# Side-chain swaps in an antibody Fv modelled against NEDD8-specific protease 1

The target was the Arabidopsis NEDD8-specific protease 1 (UniProt Q9LSS7). The site consisted mainly of loops, with a few helical residues.

Target sequence: MGNTSDDDKILSYEDVVLRRSDLDILNGPIFLNDRVIEFYLSFLSTVHSSTTISLIPPSIAFWISNCPDTEYLKDFMKPLNLRDKDLLILPVNDNSNVEVAEGGLHWSLLVYYKEANTFVHHDSYMGVNRWSAKQLFKAVSPFVSNGDASYKECTDTPQQKNGYDCGVFLLATARVICEWFSSGGMKNRDELWFANVKETVPDLVNHLREEILALIKKLMSESVSK

Starting Fv: VH: QVQLQESGPGLVKPSQTLSLTCSFSGFSLSTSGVGVGWIRQPSGKGLEWLAYIYWDDDKSYNPSLKSRLTISKDTSKNQVSLKITSVTAADTAVYFCARYPGSTFDYWGQGTLVTVSS VL: DIQMTQSTSSLSASVGDRVTITCRASQGISNYLSWYQQKPGKAVKLLIYAASSLQSGVPSRFSGSGSGTDYTLTISSLQQEDFATYFCQQSYSTPYTFGQGTKLEIK

Predicted complex (target, then binder):
């Protein structure tokens, strides 16, 4: 069999279809694509199976932040039922043009926590996605808080040391926040997830590609034995 | 407000170990989520990255010198140290330390000249 | 290792000139690029990070642009204090590497 690029489907997981090339992305020191990010966010949604957590797919978040028409946005947002969510996980990408084949260069994470009525932006590359995150915040805020939510840049976010791991930081941060929320978060009501992110994400990032790859291979094996 | 200051021996004999200390103020490795890196510049030449140490003790070394380099931190003293073993004339340079937030070096010391004299 | 090339080692200009300095990476670096200013006897100063983000306290006459492998530092109206050596640096992967520098001299 040839070992060049292979677009064959290898796994269907929820609404995400992974292909052979997606495994290559995880193996290399390569920028993570939308499919790998959406896959793992869908996995986290399954693991934390809560009706009050919503992990928004990258394509949905991107479209929301770039929608030029307020009437289309309202129709689009209505079925998402975001007002009923206590935690929203929204991936941020710096691509502002949905029609350009070469998309953004940087992933970051925007998180809404209803109890604090606050959006928090986590950016592993010196806050370079601030503009994109603020656009997404402005677009989403009316649908969760009547437009009165606060916005905060978390300056303690762990920083990447290379140019290809921003997606890994996004996923690690999302995972730590989901775990914080699912553990109640109630022990430290004066503090959000910030200490947990600072203390846990750096080590997690060192292993997360391998974990995701192993997870995909495990799920592929289960699918074959169907 | 962020300040870094290098200190070193000035003169080192070939084959000896060069020890450098970076003392800094205006930030803390325990509370600021940043690190410190070392960069050197031989006279009239370009800049060469040597190493970084991050607040969580993650370390990286330039592979061309990795076997000779050791970086360490003393968080309580706001100090980072670099050792270079088995020095030669090629190690003669101005040595800089700089704050390392994770991708760049945003504040630098003034540098300290180290001469390896045979 | 990623090589950073500044094809112009020295550039002469006058106060008030618009100056551009170029930097080329041996592979794509996804805007993981910084620009530094060095004057003799002074601490190196960060000007630009992430290819185009201006460091706090740096005058707005400095700007960065580019993508992929090709990056540019621009000084829109050169001032007396801008005569210095300028270095680019990639942070896409370790070892971090610098261009050889472009010395900007008074004409």
């Amino acid at each position: 069999m040839g070992n060049t690029s292979d677009d064959d489907k290898i796994l269907s997981y929820e609404d995400v279809v992974l292909r052979r090339s997606d495994l290559d992305i995880l193996n290399g020191p390569i920028f993570l694509n939308d499919r790998v990010i959406e896959f793992y966010l869908s996995f986290l949604s399954t693991v934390h199976s809560s009706t009050t957590i919503s992990l928004i797919p990258p394509s949905i978040a991107f479209w929301i932040s770039n929608c030029p028409d307020t009437e289309y946005l309202k129709d689009f947002m209505k079925p998402l039922n975001l007002r009923d969510k206590d935690l929203l996980i929204l991936p941020v990408n710096d691509n502002s043009n949905v029609e350009v084949a070469e998309g953004g260069l940087h992933w970051s994470l925007l998180v809404y926590y209803k109890e604090a009525n606050t959006f928090v932006h986590h950016d592993s590359y010196m806050g370079v996605n601030r503009w994109s995150a603020k656009q997404l915040f402005k677009a989403v805020s009316p649908f969760v808080s009547n437009g009165d939510a606060s916005y905060k840049e978390c300056t303690d976010t762990p920083q990447q040391k290379n140019g290809y791991d921003c997606g890994v930081f996004l996923l690690a941060t999302a995972r730590v926040i989901c775990e914080w929320f699912s553990s109640g978060g109630m022990k430290n009501r004066d503090e959000l997830w910030f200490a947990n992110v600072k203390e846990t994400v750096p080590d997690l990032v060192n292993h997360l590609r391998e974990e995701i790859l192993a997870l995909i291979k495990k799920l592929m094996s289960e699918s074959v034995s169907k | 407000q962020v300040q870094l200051q290098e200190s070193g021996p000035g003169l080192v004999k070939p084959s000896q170990t060069l020890s450098l200390t970076c003392s800094f103020s205006g930030f803390s490795l325990s509370t600021s989520g940043v690190g410190v890196g070392w960069i050197r510049q031989p006279s009239g030449k370009g800049l060469e990255w040597l190493a970084y140490i991050y607040w969580d003790d993650d370390k990286s070394y330039n592979p061309s010198l990795k076997s000779r380099l050791t970086i360490s931190k003393d968080t309580s003293k706001n100090q980072v140290s670099l050792k270079i073993t088995s020095v030669t004339a090629a190690d003669t340079a101005v040595y800089f330390c700089a704050r390392y937030p994770g991708s760049t070096f945003d504040y630098w010391g003034q540098g300290t000249l180290v001469t390896v004299s045979s | 290792d990623i090589q950073m090339t500044q094809s112009t080692s020295s550039l002469s200009a006058s106060v008030g000139d618009r100056v551009t300095i170029t930097c080329r990476a041996s592979q794509g670096i996804s805007n993981y690029l910084s620009w530094y200013q060095q004057k003799p006897g002074k601490a190196v100063k960060l000007l630009i990070y992430a290819a185009s983000s201006l460091q706090s306290g740096v005058p707005s006459r400095f700007s960065g642009s580019g993508s992929g492998t090709d990056y540019t530092l621009t000084i829109s109206s050169l001032q007396q204090e801008d005569f210095a050596t300028y270095f680019c640096q990639q942070s896409y992967s370790t070892p971090y590497t610098f261009g050889q520098g472009t010395k900007l001299e008074i004409k």

Numbering is sequential along each chain; binder residues are marked VH or VL, and unmarked residues belong to the target. The starting Fv met the loop from Q160 to Y164, together with L105, Y125, M126 and K198. All structures, and every verdict on whether binding rose, fell or held, were computed rather than measured.

## VH position 52 and the Y125 region

Design 1 made two swaps in the starting Fv: Y to H at VH position 52 and S to E at VL position 53. The tyrosine had rested against K161, while the serine had only grazed V128. The result was a far poorer predicted binder. It could not be placed reliably on the target, so no new contacts could be assigned.

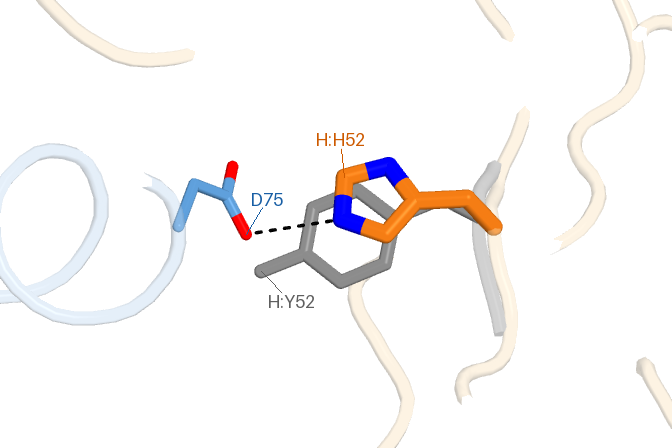
Y to H at VH position 52 near target D75, with the old binder laid onto the new pose (old side chain gray, new orange, target residues blue). Each close-up shows one of several predicted models, with close polar atoms joined by dashes; the description keeps to bonds found in a majority of the models.

Design 2 paired Y to H at VH position 52 with S to N at VH position 103, where the serine had touched Y125 and hydrogen-bonded to the Q160 backbone. The pair was predicted to impair binding severely. No dependable pose emerged, and either swap could have disturbed the hold on Q160 and K161.

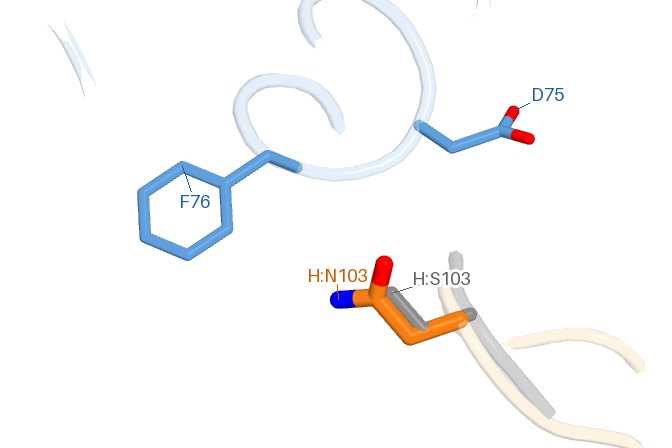
S to N at VH position 103 with target D75 and F76, the old binder overlaid on the new pose.

Design 3 combined Y to H at VH position 52 with A to D at VL position 50. The alanine had lain against Y125 and bonded to it through its backbone. Predicted binding fell far below that of the running best, and the pose was uncertain. A carboxylate may have been costly to bury beside an aromatic ring.

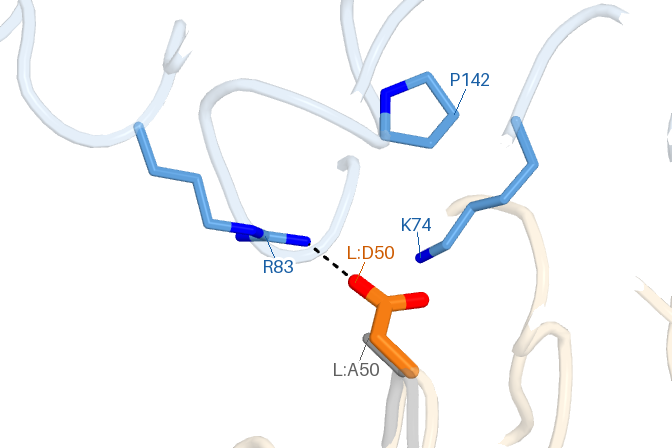
A to D at VL position 50 with target K74, R83 and P142, the old binder overlaid on the new pose.

Design 4 joined Y to H at VH position 52 to N to Y at VL position 31, whose asparagine had contacted L105 and made a backbone hydrogen bond to Y125. This was a much poorer predicted binder, with no trustworthy placement. The histidine shared by all four designs was the simplest suspect, since its smaller, more polar ring would cover K161 less well, but it was never tested alone.

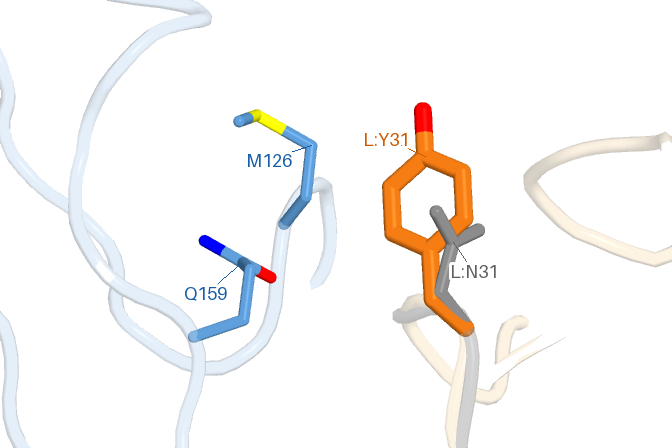
N to Y at VL position 31 with target M126 and Q159, the old binder overlaid on the new pose.

## The surroundings of K161 and D156

Design 5 carried a single swap, Y to L at VH position 100, another ring that had leaned on K161. It was predicted to impair binding, leaving the starting Fv as the running best. The leucine found no lasting partner, VH Y52 lost K161, and VH S103 lost Y125 and Q160. New contacts from VH S32 to K198 and VH W55 to P202 did not compensate, suggesting that the ring had also helped seat its neighbours.

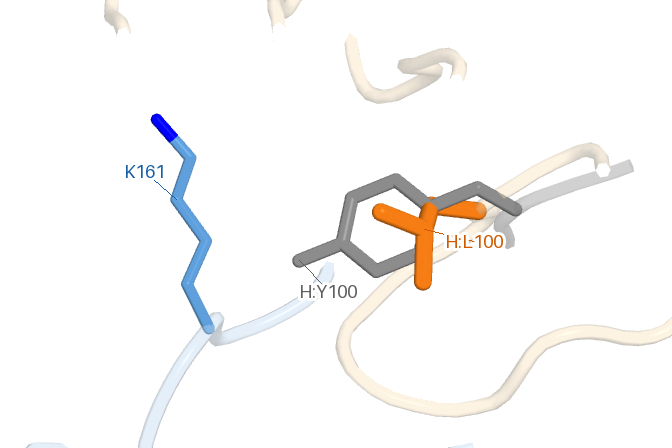
Y to L at VH position 100, shown with target K161.

Design 6 introduced G to S at VH position 33 and N to T at VL position 31. The glycine had brushed K198, and the asparagine had engaged L105 and Y125. This was a better predicted binder and became the running best. VH S33 hydrogen-bonded to both the side chain and backbone of D156, and VL Y49 gained V128. VL T31 kept only a faint touch on Y125, and VL Y32 lost N162. The new hydroxyl, a natural partner for aspartate, plausibly supplied the gain, although neither swap was isolated.

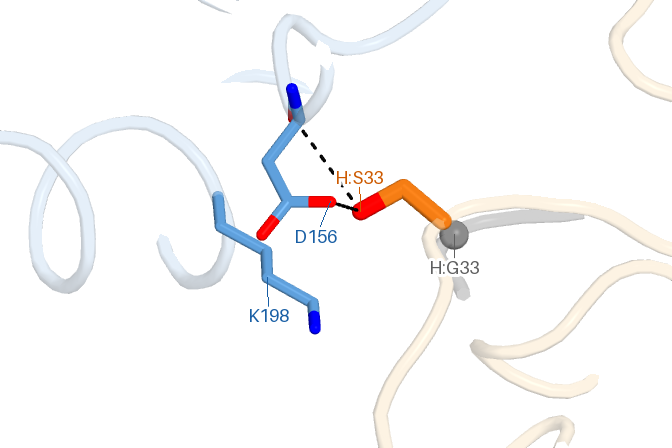
G to S at VH position 33, shown with target D156 and K198.

Design 7, built on design 6, made P to L at VH position 101 and Y to W at VL position 32. The proline had met M126; the tyrosine had nestled among Y125, Q160 and G163, hydrogen-bonding to Q160. Together the swaps were predicted to impair binding greatly, and the complex could not be modelled with confidence. Tryptophan's bulk and missing hydroxyl, or the loss of proline's rigidity, could have been responsible.

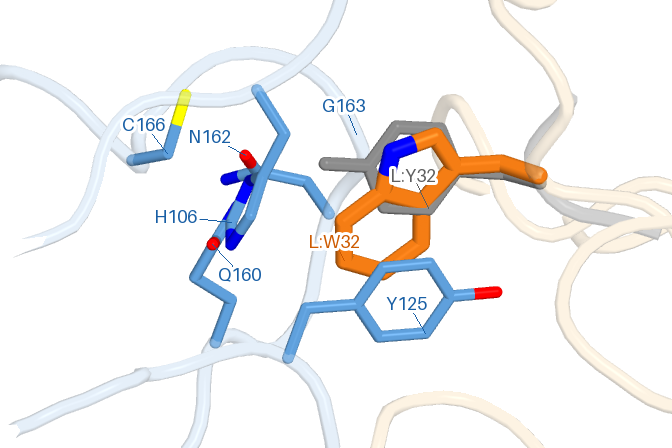
Y to W at VL position 32 among target H106, Y125, Q160, N162, G163 and C166.

Design 8 made S to G at VH position 33, T to N at VL position 31 and Y to E at VH position 52. The outgoing residues had bonded to D156, grazed Y125 and rested on K161, respectively. A far poorer predicted binder resulted, without a reliable pose. Because it amounted to the starting Fv with VH E52 alone, it suggested that an opposite charge could not replace aromatic packing against the lysine.

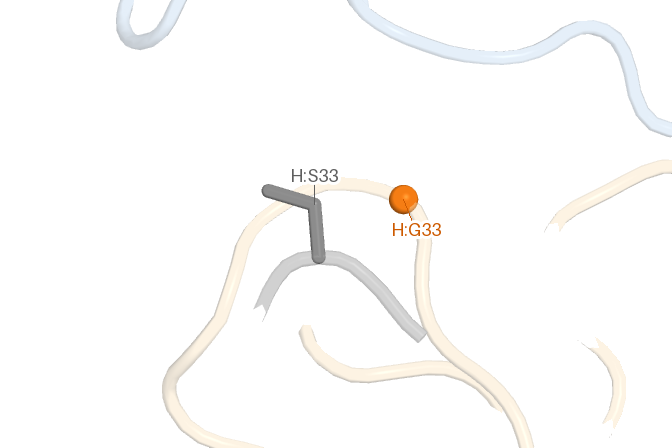
S to G at VH position 33, the old binder overlaid on the new pose, with no target residue near enough to draw.

## The Y125 and M126 patch

Design 9 made S to Y at VH position 32, G to Q at VH position 102, and, in VL, Y to W at position 32, Y to F at position 49 and A to G at position 50. VH S32 had skimmed D156 and K198, and VH G102 had skimmed M126, Q159 and Q160. The VL residues had collectively covered Y125, M126, V128, Q160 and G163. Binding was predicted to be heavily impaired. With no credible pose the cause remained open, although VL W32 had also appeared in design 7.

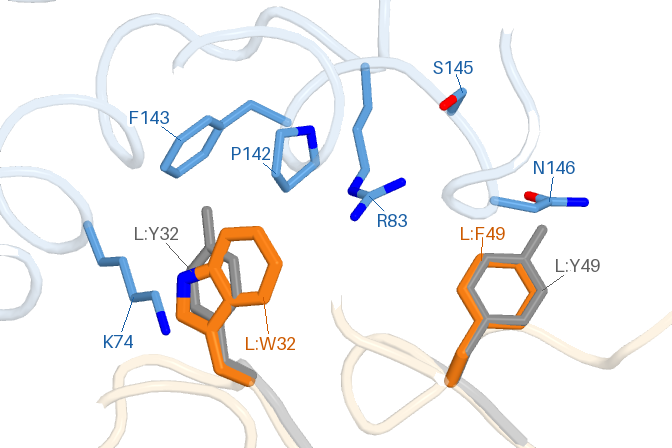
Y to W at VL position 32 and Y to F at VL position 49 near target K74, R83, P142 and F143, the old binder overlaid on the new pose.

Design 10 combined G to A at VH position 102 with four VL swaps: G to R at position 28, S to T at position 30, A to Y at position 50 and S to N at position 93. VH G102 had lightly touched M126, Q159 and Q160; of the VL residues, only VL A50 had held steady contacts, with Y125 and V128. The set was predicted to improve binding and became the running best.

VH A102 settled against Y125 and M126, while VL Y50 covered Y125 and V128 without the former backbone bond. VL R28 reached E102, VL T30 met G103 and G104, and VL N93 brushed N162 and Y164. VH S103 traded its Q160 bond and Y125 packing for a hydrogen bond to Y125 and contact with K161. VL S91 also bonded to Y125, while VH Y54 lost a bond to the Q159 backbone. Closer enclosure of Y125 and a wider footprint probably helped, but no single swap could be credited.

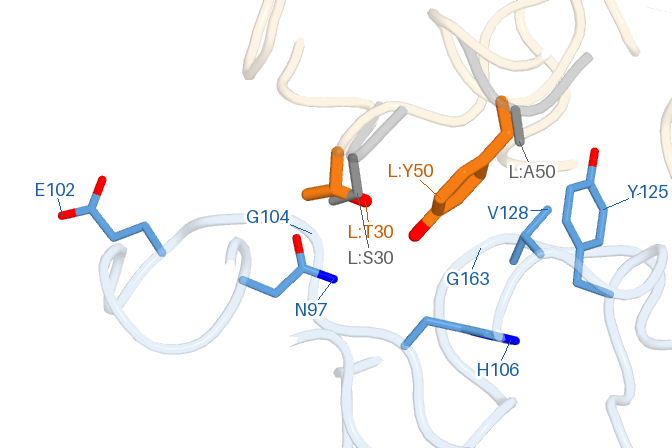
A to Y at VL position 50 and S to T at VL position 30, with target residues including E102, G104, Y125 and V128.

Design 11 changed Y to W at VH position 54, which had flanked K161, and A to Y at VH position 102, which had fitted against Y125 and M126. It was a far poorer predicted binder than design 10, and its placement was unreliable. Like the glutamine in design 9, tyrosine may have been too large for VH position 102, though both came with other swaps.

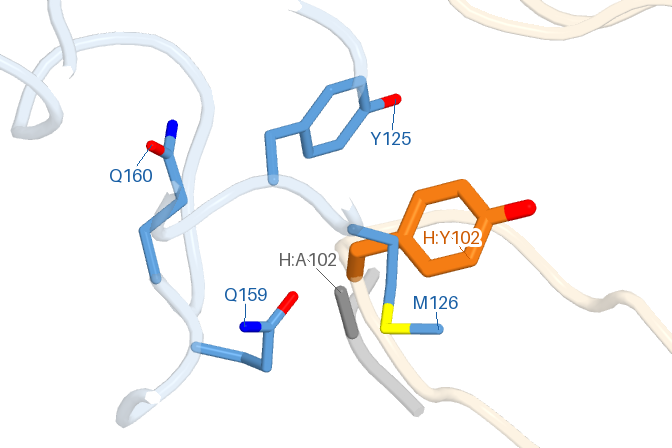
A to Y at VH position 102, shown with target Y125, M126, Q159 and Q160.

## The rim of the interface

Design 12 swapped S to A at VL position 34, which had no stable target contact. Predicted binding was essentially unchanged, and the swap was not kept. The alanine likewise stayed clear of the target. Elsewhere, VH A102 reached Q159, VH T104 bonded to Y125 and VL N93 bonded to Y164, while VH S33 lost its packing against D156, with no evident net benefit.

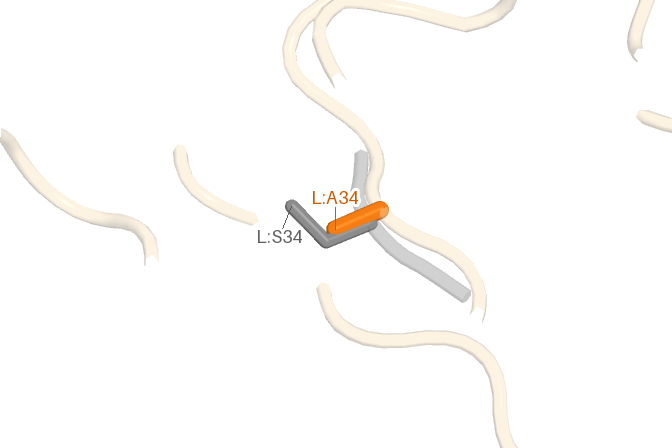
S to A at VL position 34, with no target residue near enough to draw.

Design 13 made T to N at VL position 31 and T to E at VL position 94; neither threonine had consistently touched the target in the running best. It was a comparable predicted binder, so design 10 stood. VL N31 regained L105, whereas VL E94 found no partner. VH A102 exchanged M126 for Q159, and VL Y49 bonded to the M126 backbone, shifts that apparently balanced out.

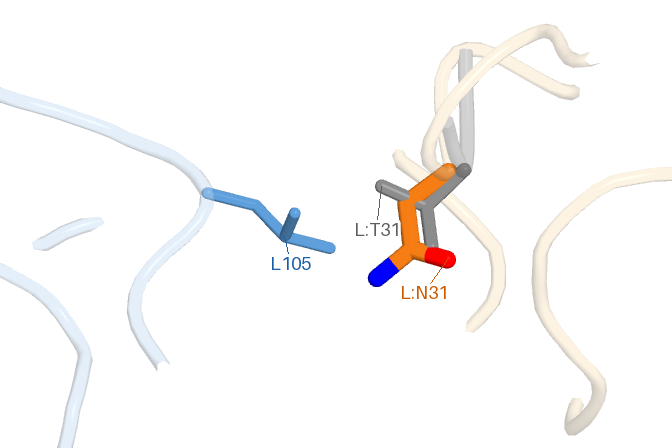
T to N at VL position 31, shown with target L105.

Design 14 combined D to K at VH position 57, S to A at VL position 34 and A to T at VL position 51, all positions without persistent target contact. These swaps were predicted to leave binding about the same and were not adopted. None of the new residues engaged the target. VH D56 formed a salt bridge with K161 and joined VH W55 against P202, while VH T104 lost M126. The charge reversal was presumably tolerated because it lay outside the contact surface.

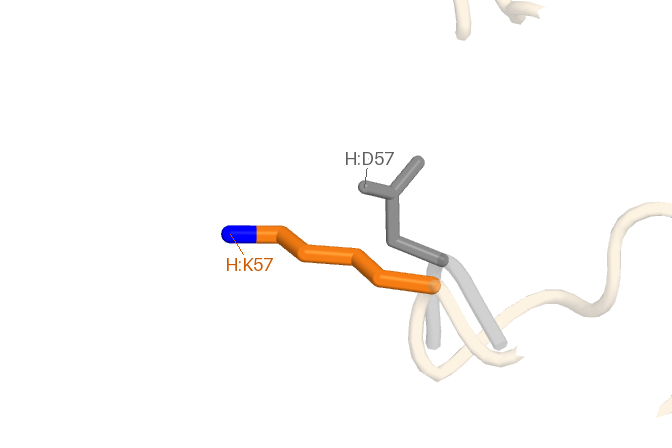
D to K at VH position 57, with no target residue near enough to draw.

Design 15 gathered four VL swaps: T to N at position 31, S to A at position 34, A to T at position 51 and T to E at position 94. None of the outgoing residues had a steady target partner. It was a slightly better predicted binder and became the running best. VL N31 met L105 and VL E94 grazed K161, while VL A34 and VL T51 remained out of contact. VH T104 and the VH A102 backbone hydrogen-bonded to Y125, and VH A102 reached Q159. Each swap had appeared in a neutral design, so small effects may have added up.

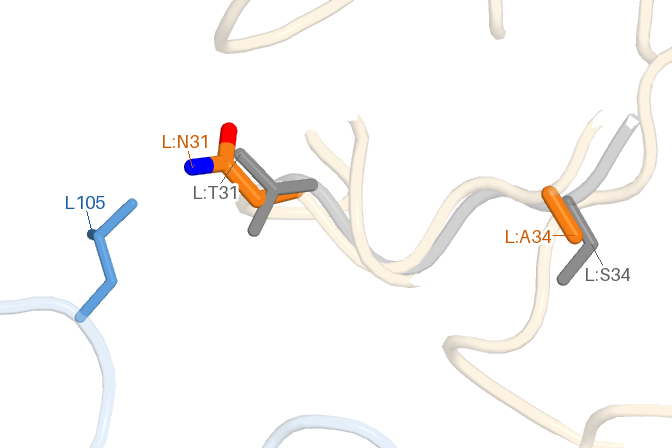
T to N at VL position 31 and S to A at VL position 34, shown with target L105.

## The interface as a whole

Design 15 was the overall best, a far better predicted binder than the starting Fv, with a confidently modelled interface. It differed from the start by VH S33 and A102, and by VL R28, T30, A34, Y50, T51, N93 and E94.

Final Fv: VH: QVQLQESGPGLVKPSQTLSLTCSFSGFSLSTSSVGVGWIRQPSGKGLEWLAYIYWDDDKSYNPSLKSRLTISKDTSKNQVSLKITSVTAADTAVYFCARYPASTFDYWGQGTLVTVSS VL: DIQMTQSTSSLSASVGDRVTITCRASQRITNYLAWYQQKPGKAVKLLIYYTSSLQSGVPSRFSGSGSGTDYTLTISSLQQEDFATYFCQQSYNEPYTFGQGTKLEIK

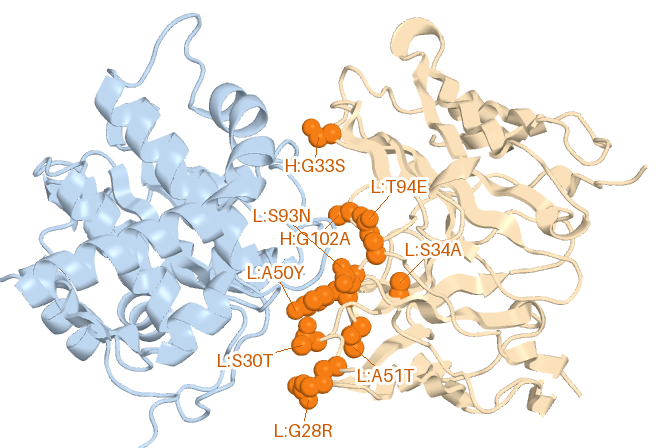
The final complex, with the target pale blue, the binder pale orange and side chains that differ from the start as orange spheres.

The predictions favored an aromatic surround for K161, formed by VH Y52, Y54 and Y100, with VH D58 pairing its charge and VL Y96 bonding to its backbone. On the same loop, VL Y32 held Q160, and VL Y92 and N93 held G163 and Y164. The Y125, M126 and V128 patch suited tyrosines at VL positions 49 and 50, compact residues at VH positions 101 and 102, and small hydroxyl side chains at VH positions 103 and 104 and VL position 91. At the edge, VH S33 offered a hydrogen bond to D156 and VH W55 a ring for K198.

The predictions disfavored leucine at VH position 100. Less certainly, because the swaps came in groups, they also disfavored histidine or glutamate at VH position 52, tryptophan at VL position 32 and large side chains at VH position 102.